Interviewer: The target is an Asgard group L-threonylcarbamoyladenylate synthase, possibly just one domain: MIIEIENLEPKKEIIDQVVQILKKGGLIVYPTETAYGLGCDAFNIKAIEKIYEIKSRPLDNPLPVIVDSITMIEQIAFMQDNAKILIEKYYPGPLVIALKKKDIIPDILNKDGIAFRISSNELIKNIVEKFGKPIVSTSANQTGAKPPYTITDVLETIDEKDVDIILDAGVLEQNKPSTIVDFVMPNSPQIMREGAITAKEILQTLNIEEEKWEQHLKYQKK

The starting minibinder is: QRPLAELTPEDQRRLRRFRKRIRRALEESEVAARLRRRFSEEETERLLRYARITALTKFSRFLQENAPGVSPEQEEEEFRALLDDALAALARQ

Predicted structure:
Amino acid sequence: MIIEIENLEPKKEIIDQVVQILKKGGLIVYPTETAYGLGCDAFNIKAIEKIYEIKSRPLDNPLPVIVDSITMIEQIAFMQDNAKILIEKYYPGPLVIALKKKDIIPDILNKDGIAFRISSNELIKNIVEKFGKPIVSTSANQTGAKPPYTITDVLETIDEKDVDIILDAGVLEQNKPSTIVDFVMPNSPQIMREGAITAKEILQTLNIEEEKWEQHLKYQKK
Amino acid sequence: QRPLAELTPEDQRRLRRFRKRIRRALEESEVAARLRRRFSEEETERLLRYARITALTKFSRFLQENAPGVSPEQEEEEFRALLDDALAALARQ
Repeated sequence: MIIEIENLEPKKEIIDQVVQILKKGGLIVYPTETAYGLGCDAFNIKAIEKIYEIKSRPLDNPLPVIVDSITMIEQIAFMQDNAKILIEKYYPGPLVIALKKKDIIPDILNKDGIAFRISSNELIKNIVEKFGKPIVSTSANQTGAKPPYTITDVLETIDEKDVDIILDAGVLEQNKPSTIVDFVMPNSPQIMREGAITAKEILQTLNIEEEKWEQHLKYQKK
Repeated sequence: QRPLAELTPEDQRRLRRFRKRIRRALEESEVAARLRRRFSEEETERLLRYARITALTKFSRFLQENAPGVSPEQEEEEFRALLDDALAALARQ
């Protein structure tokens, strides 16, 4: 089922419909501030397995989640002071943070940690709030494909029959991907991907000395 | 270790075809029939799904490692190898 989203403000009826699909272990395609996402209930193992199959994603490649608040983050992960500084400055927004997970997170999602963000897209933000649990958030494409910015892009690699609802917000802006900061690895923070927020901004925000910046960069420089 | 190449639209189509082929081959296999006699419908589906995910992941990596594309002979050889591996893994259940 494809539902067109014509307004910037999400309708209560659409949010309620998506929440019911999630409660039944359904799969959803939804817009974000970066690309179209593919998601499910983050605690529904069968739904998570379907996402891995649809994406042809290695089982050892963790899946991130969208959360609605610091309160929800603290239910699934062990908070750190430096992560809290980044959350308070950059959320909602295009920043993914990984923290050591609590036992509530299924190992299939992530064995050692949990990566999350608070999305600035009002539709998915309201869905997560109403659902009351984290939602899996990965690009709505097969592994190795380009990020999808239209539903046409989504349907190039994702079979419509494999998902329960598609929220069509039209053509998304091709913004830079989320920056990824890992607090689980040794020598944290580790910047795993430089995206919409530069490594310089992150390291300056955390008051990390410039002479030490190189040891915090784990992505390939261009 | 070099980054994996991005899959072309043609490789994306190969991956979708592989997904249909491997699903059909595993569902119709004698190994699957034996699993259905030993396990619940739900557990059998879970075992078959994990076999499919493993095969899909390996085939996706094969495509990325052989960019910008593979010959039909390479594709068929890899399918047979991955199917045999999946059947062997399921048979050990």

What is the site like?

Designer: A target helix presents acidic E49 and E53, followed by a loop from S56 to L59, and binder helix 3 lies along both. Binder helix 1 and the loop before it reach the target's Q142 to K146 loop and its acidic patch around E156 and D162. All structures and outcomes here come from a prediction model, with no binding measured.

Interviewer: The start is our first reference. Does the I22L+R46S+Y50R variant lose affinity?

Designer: No, it is predicted to gain, and becomes the reference. On helix 3, binder Y50 hydrogen bonds to target E49; arginine makes that a salt bridge, still leans on target L59 and reaches target I108. Binder R46 only grazes the same glutamate, whereas serine hydrogen bonds to it. Position 22, on helix 1, stays off the target. Better pairing with that acid is a plausible cause, though the edits share the credit.

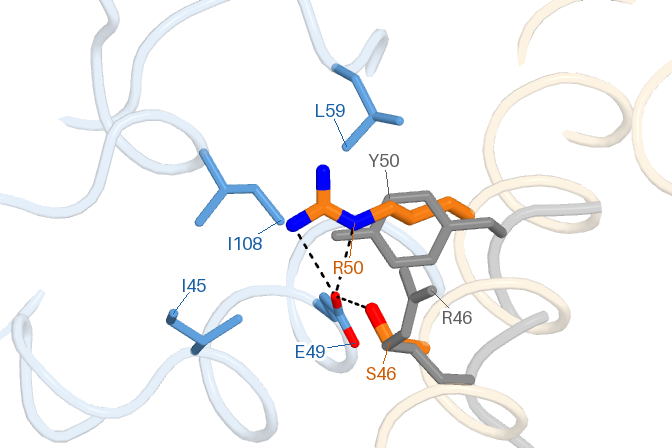
Y50R and R46S near target I45, E49, L59 and I108, with old side chains gray, new ones orange and target residues blue. Dashes in these pictures mark polar contacts in a single prediction; only those that persist from model to model count as bonds in the text.

Interviewer: Does L7F+L15A+I53N leave binding better or worse than the reference?

Designer: Far worse, in the prediction. Binder L7, in the opening loop, has a backbone hydrogen bond with target G144, which disappears with phenylalanine. Alanine at 15, on helix 1, no longer reaches target Q142. Asparagine at 53, on helix 3, bonds to target E49's backbone but gives up isoleucine's contact with target Y52. The binder moves, perhaps from losing hold in several places.

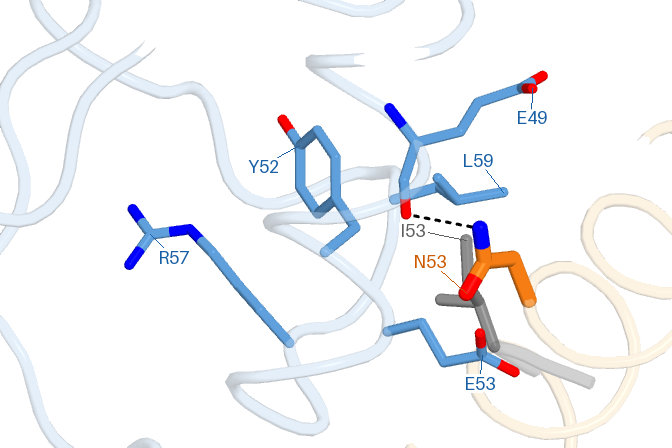
I53N among target E49, Y52, E53, R57 and L59.

Interviewer: Which direction does affinity move with L15S+R19Y+S46T?

Designer: Sharply downward, the model says. Serine at 15 loses target Q142. Binder R19, on helix 1, forms salt bridges with target E53 and D162, while uncharged tyrosine keeps only a hydrogen bond and contact with E53. Threonine at 46 drops the hydrogen bond to target E49, and the binder settles differently.

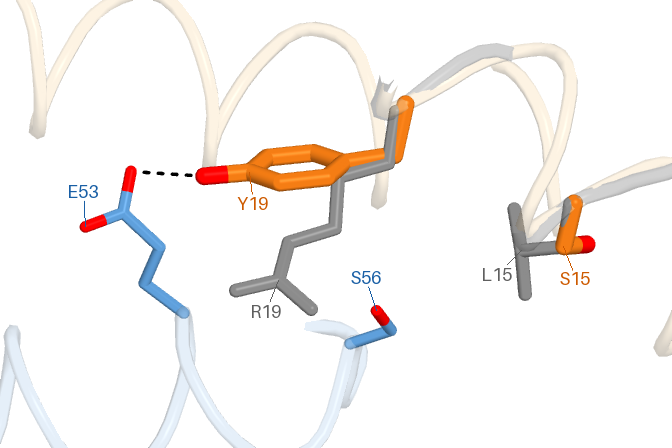
R19Y and L15S with target E53 and S56, the old binder laid onto the new pose.

Interviewer: Is R16Y+S46D+R52H favourable or unfavourable?

Designer: Unfavourable, as modelled. Binder R16, on helix 1, hydrogen bonds to target E156's backbone; tyrosine goes to target Q142 and T143 instead. Aspartate at 46 swaps the bond to target E49 for a salt bridge with target K46. Histidine at 52, on helix 3, reduces a salt bridge with target E53 to a hydrogen bond. The binder repositions, and the new contacts apparently don't repay the old.

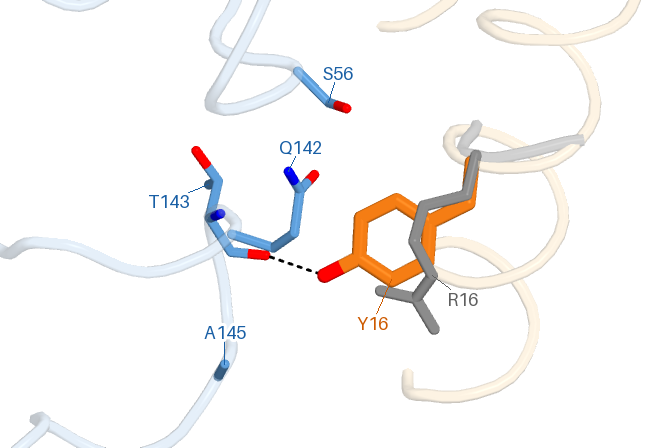
R16Y with target S56, Q142, T143 and A145, the old binder laid onto the new pose.

Interviewer: Does T57V cost affinity?

Designer: No, computed affinity rises, and this becomes the reference. Binder T57, on helix 3, rests against target P58. Valine is similar in size, with a methyl replacing the hydroxyl, and touches both target R57 and P58. This lone edit suggests that the spot suits a small nonpolar group. Binder Q12 and R16 also gain hydrogen bonds to target T157, although binder R49 loses its salt bridge with target E49.

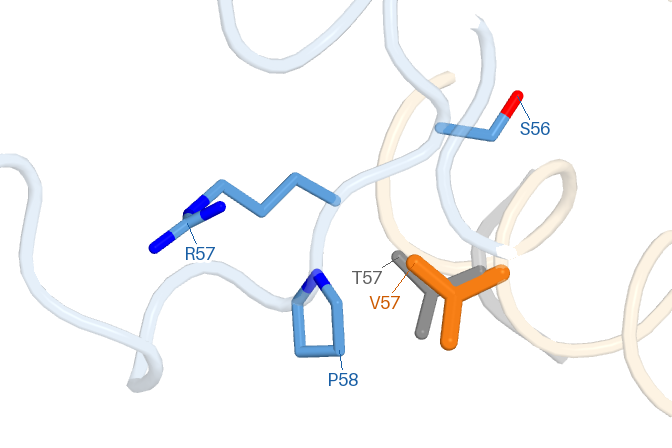
T57V beside target S56, R57 and P58.

Interviewer: Is binding better or worse with R50E?

Designer: Much worse, by prediction. Glutamate still touches target L59, but arginine's salt bridge with target E49 is gone. With nothing else edited, the likely reason is charge: an acid now sits by an acid.

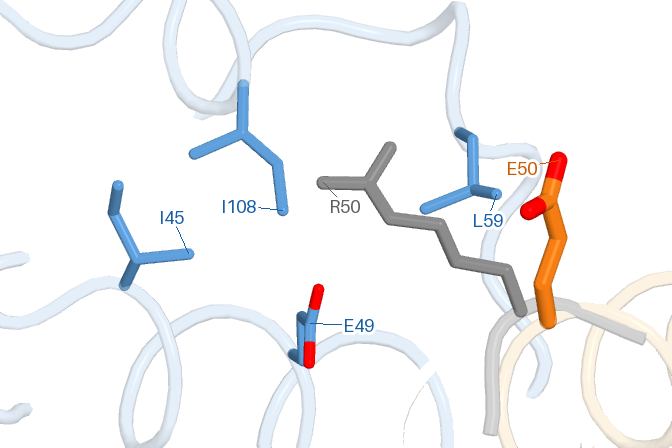
R50E near target I45, E49, L59 and I108.

Interviewer: Where does affinity go with R16E+R49W+L56I?

Designer: Steeply down in the model, which cannot place this variant reliably. In the reference, binder R16 bonds to the backbone of target E156 and T157, which glutamate's side chain cannot do. On helix 3, binder R49 makes a salt bridge with target E53, and binder L56 lies against target E53 and S56. Tryptophan removes a charge and isoleucine changes the shape, but blame can't be assigned.

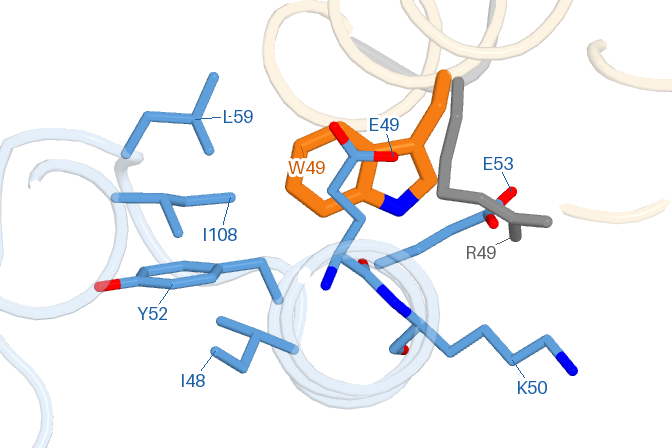
R49W amid target I48, E49, K50, Y52, E53, L59 and I108, the variant laid onto the earlier design's pose.

Interviewer: Would you call L7M+R19Q+R49Q favourable or unfavourable?

Designer: Strongly unfavourable, as predicted, and again the placement is too uncertain to read new contacts. Methionine replaces the leucine beside target G144 and A145. The glutamines replace arginines that both pair with target E53, so I suspect lost charge.

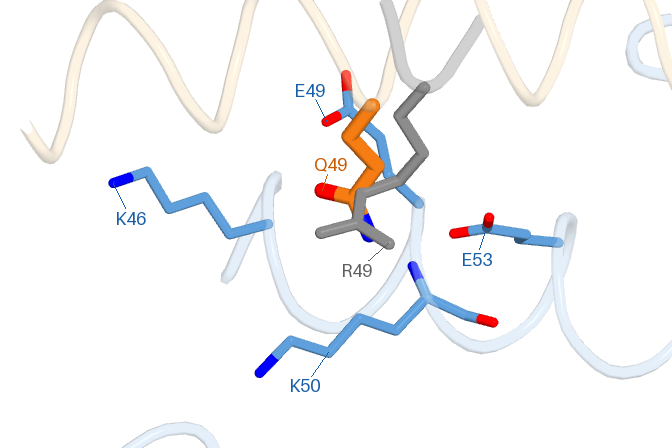
R49Q near target K46, E49, K50 and E53.

Interviewer: Does the L15V+E28G+E65R variant lose affinity?

Designer: No, it is expected to gain, and we carry it forward as the reference. Valine at 15 keeps leucine's contact with target Q142, and binder L7 and Q12 now meet that residue too, Q12 through a backbone hydrogen bond. The shorter side chain may let its neighbours close in. Positions 28, on helix 1, and 65, on helix 3, make no lasting target contact, but the binder becomes more positive, which could also help.

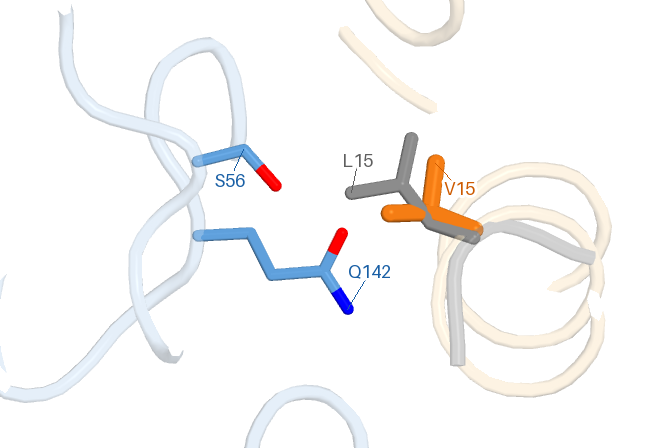
L15V with target S56 and Q142.

Interviewer: Tell me whether T54E+A67P+E77A leaves the binder holding the target better or worse than the reference.

Designer: Neither; predicted binding looks about equal, and the reference stays. Binder T54, on helix 3, is clear of the target, and glutamate merely brushes target L59. Positions 67, in a loop, and 77, on helix 4, stay out of contact, which may explain the tolerance.

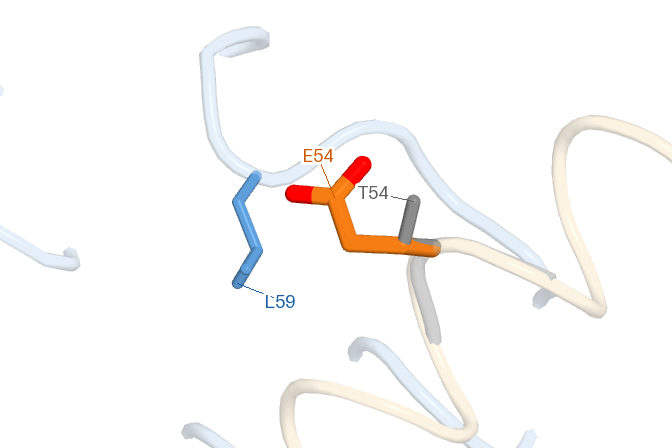
T54E beside target L59.

Interviewer: Which way does affinity move with L7F+R52K+I53V?

Designer: A long way down, as computed. Phenylalanine at 7 touches target Q142 but again lacks the backbone bond with target G144. Lysine at 52 keeps arginine's charge yet hardly reaches target E53. Valine at 53 retains isoleucine's partners, so the other edits are likelier culprits, especially as binder Q12 also loses hydrogen bonds.

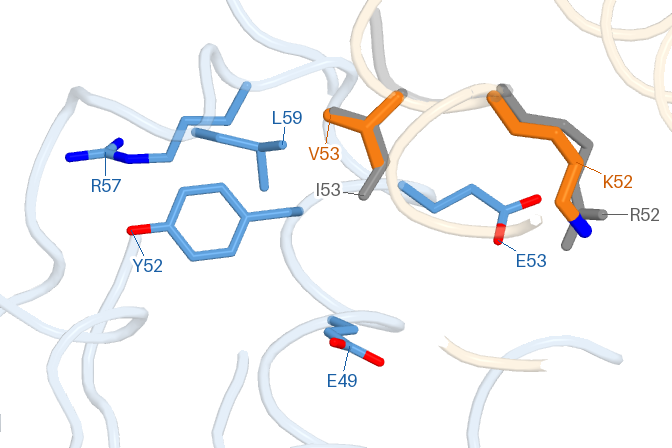
I53V and R52K with target E49, Y52, E53, R57 and L59.

Interviewer: Is E6L+Q12E+L56P favourable or unfavourable for binding?

Designer: The prediction is very unfavourable. Binder E6, in the opening loop, rests on target K146, which leucine only skims. Glutamate at 12, on helix 1, loses glutamine's hydrogen bonds to target Q142 and T157 and brings negative charge near target E156. Proline at 56 gives up leucine's contact with target E53, scarcely meets target S56 and may distort helix 3.

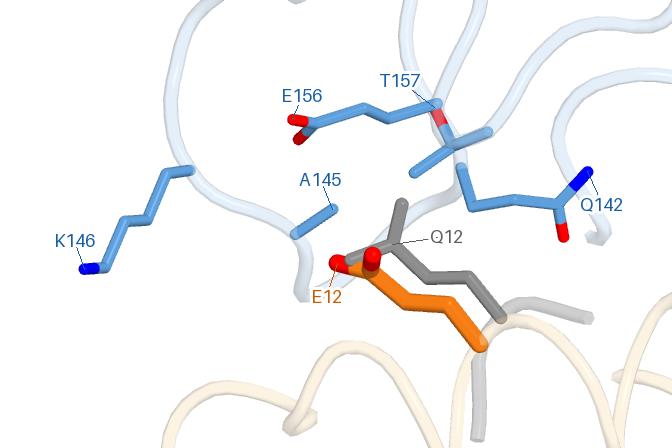
Q12E with target Q142, A145, K146, E156 and T157.

Interviewer: Is affinity lost with K20P+R52Q+Q64H?

Designer: Yes, the modelled loss is large. Proline at 20 removes lysine's salt bridge with target D159 and could kink helix 1. Glutamine at 52 offers target E53 a hydrogen bond in place of a salt bridge. Histidine at 64, on helix 3, loses only a faint touch on target G144. Binder L7 also slips off target Q142 and G144.

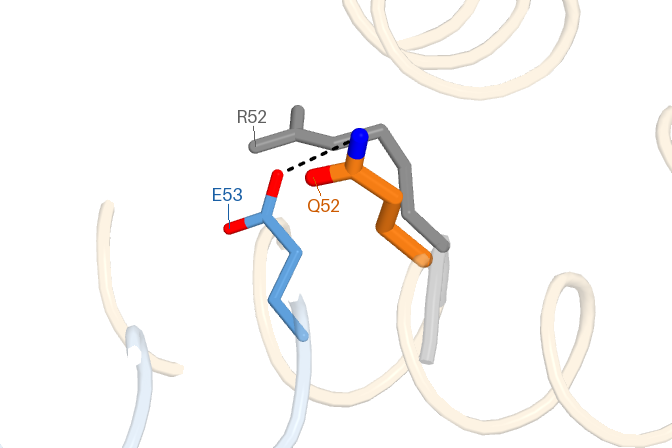
R52Q beside target E53.

Interviewer: Does R19P+R52A+Q64E leave binding better or worse?

Designer: The model has it far worse. Proline at 19 touches target S56 but abandons the salt bridges with target E53 and D162. Alanine at 52 and glutamate at 64 are both out of contact. The binder shifts and its opening loop loses its hold, plausibly through lost charge pairing and a disturbed helix.

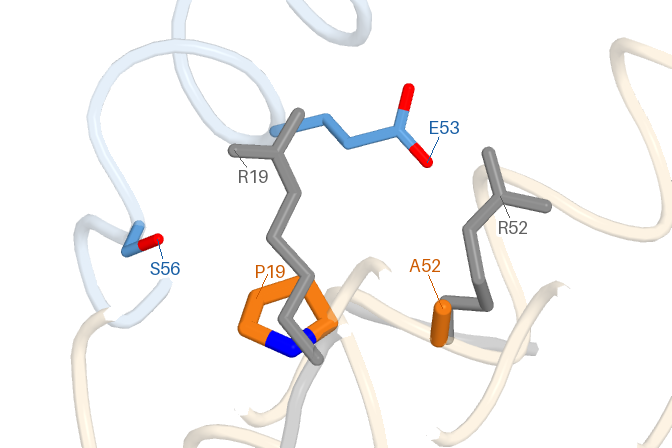
R19P and R52A with target E53 and S56, the old binder laid onto the new pose.

Interviewer: In which direction does Q12N+R19H+R49K take affinity?

Designer: Far downward, by prediction, with no dependable binding arrangement to inspect. The edits look mild, but asparagine may be too short to span target Q142 and T157, histidine is mostly uncharged, and lysine lacks arginine's broad bonding group for target E53. Any of these could matter.

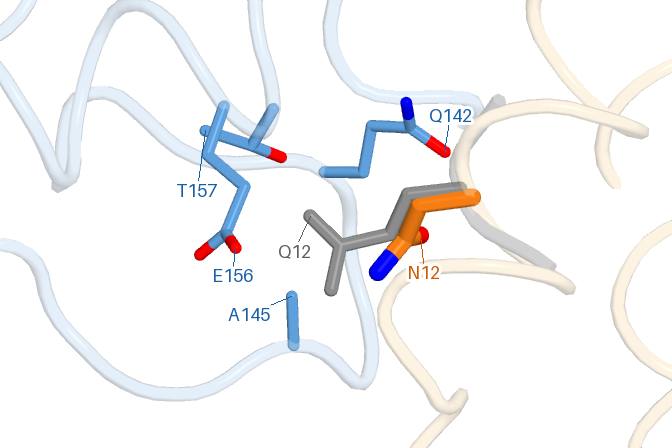
Q12N near target Q142, A145, E156 and T157, the variant laid onto the earlier design's pose.

Interviewer: Is V15I+L56V+V57I favourable or unfavourable?

Designer: Heavily unfavourable, as computed. Isoleucine at 15 has only glancing contact with target Q142 and S56. Valine at 56 loses target E53 and hardly meets target S56. Isoleucine at 57 keeps target R57 and P58 and adds S56, yet binder L7 comes away from target Q142 and G144. All three stay nonpolar, so shape seems to matter.

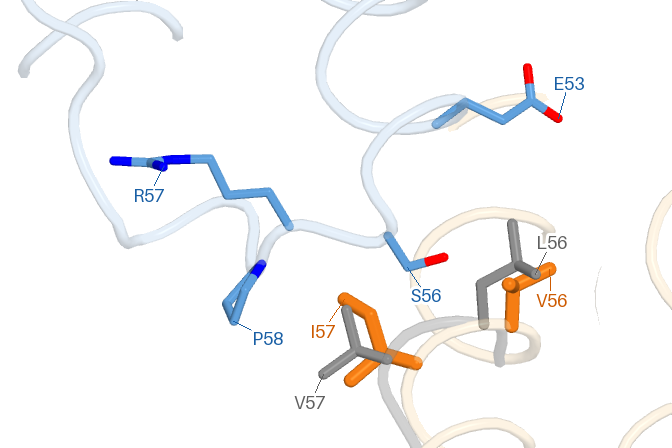
V57I and L56V with target E53, S56, R57 and P58.

Interviewer: Which design comes out best overall?

Designer: The one carrying I22L+R46S+Y50R, T57V and L15V+E28G+E65R. It is predicted to bind far better than the start, with a confidently modelled interface: QRPLAELTPEDQRRVRRFRKRLRRALEGSEVAARLRRRFSEEETESLLRRARITALVKFSRFLQRNAPGVSPEQEEEEFRALLDDALAALARQ

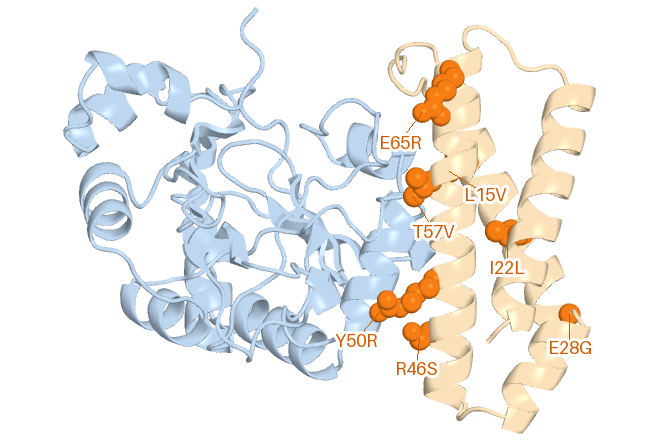
The whole final complex, target pale blue and binder pale orange, with side chains that differ from the start as orange spheres.

Interviewer: So what does this target want from a binder?

Designer: The predictions favor positive charge facing its acids: binder arginines at 19, 49 and 52 around target E53, with R19 also reaching target D162, arginine at 50 for target E49, and lysine at 20 for target D159. They favor hydrogen bonds from binder S46 to target E49, from binder Q12 and R16 around target T157, and from binder L7's backbone to target G144. Nonpolar side chains of the right size complete the fit: binder L7 and V15 at target Q142, and binder I53, L56 and V57 along the target's Y52 to L59 stretch.

They disfavor acids facing acids, prolines within the contacting helices, phenylalanine at binder position 7, and even mild substitutes for the arginines. Binder positions 50 and 57 have the clearest evidence, since the rest were edited only in groups.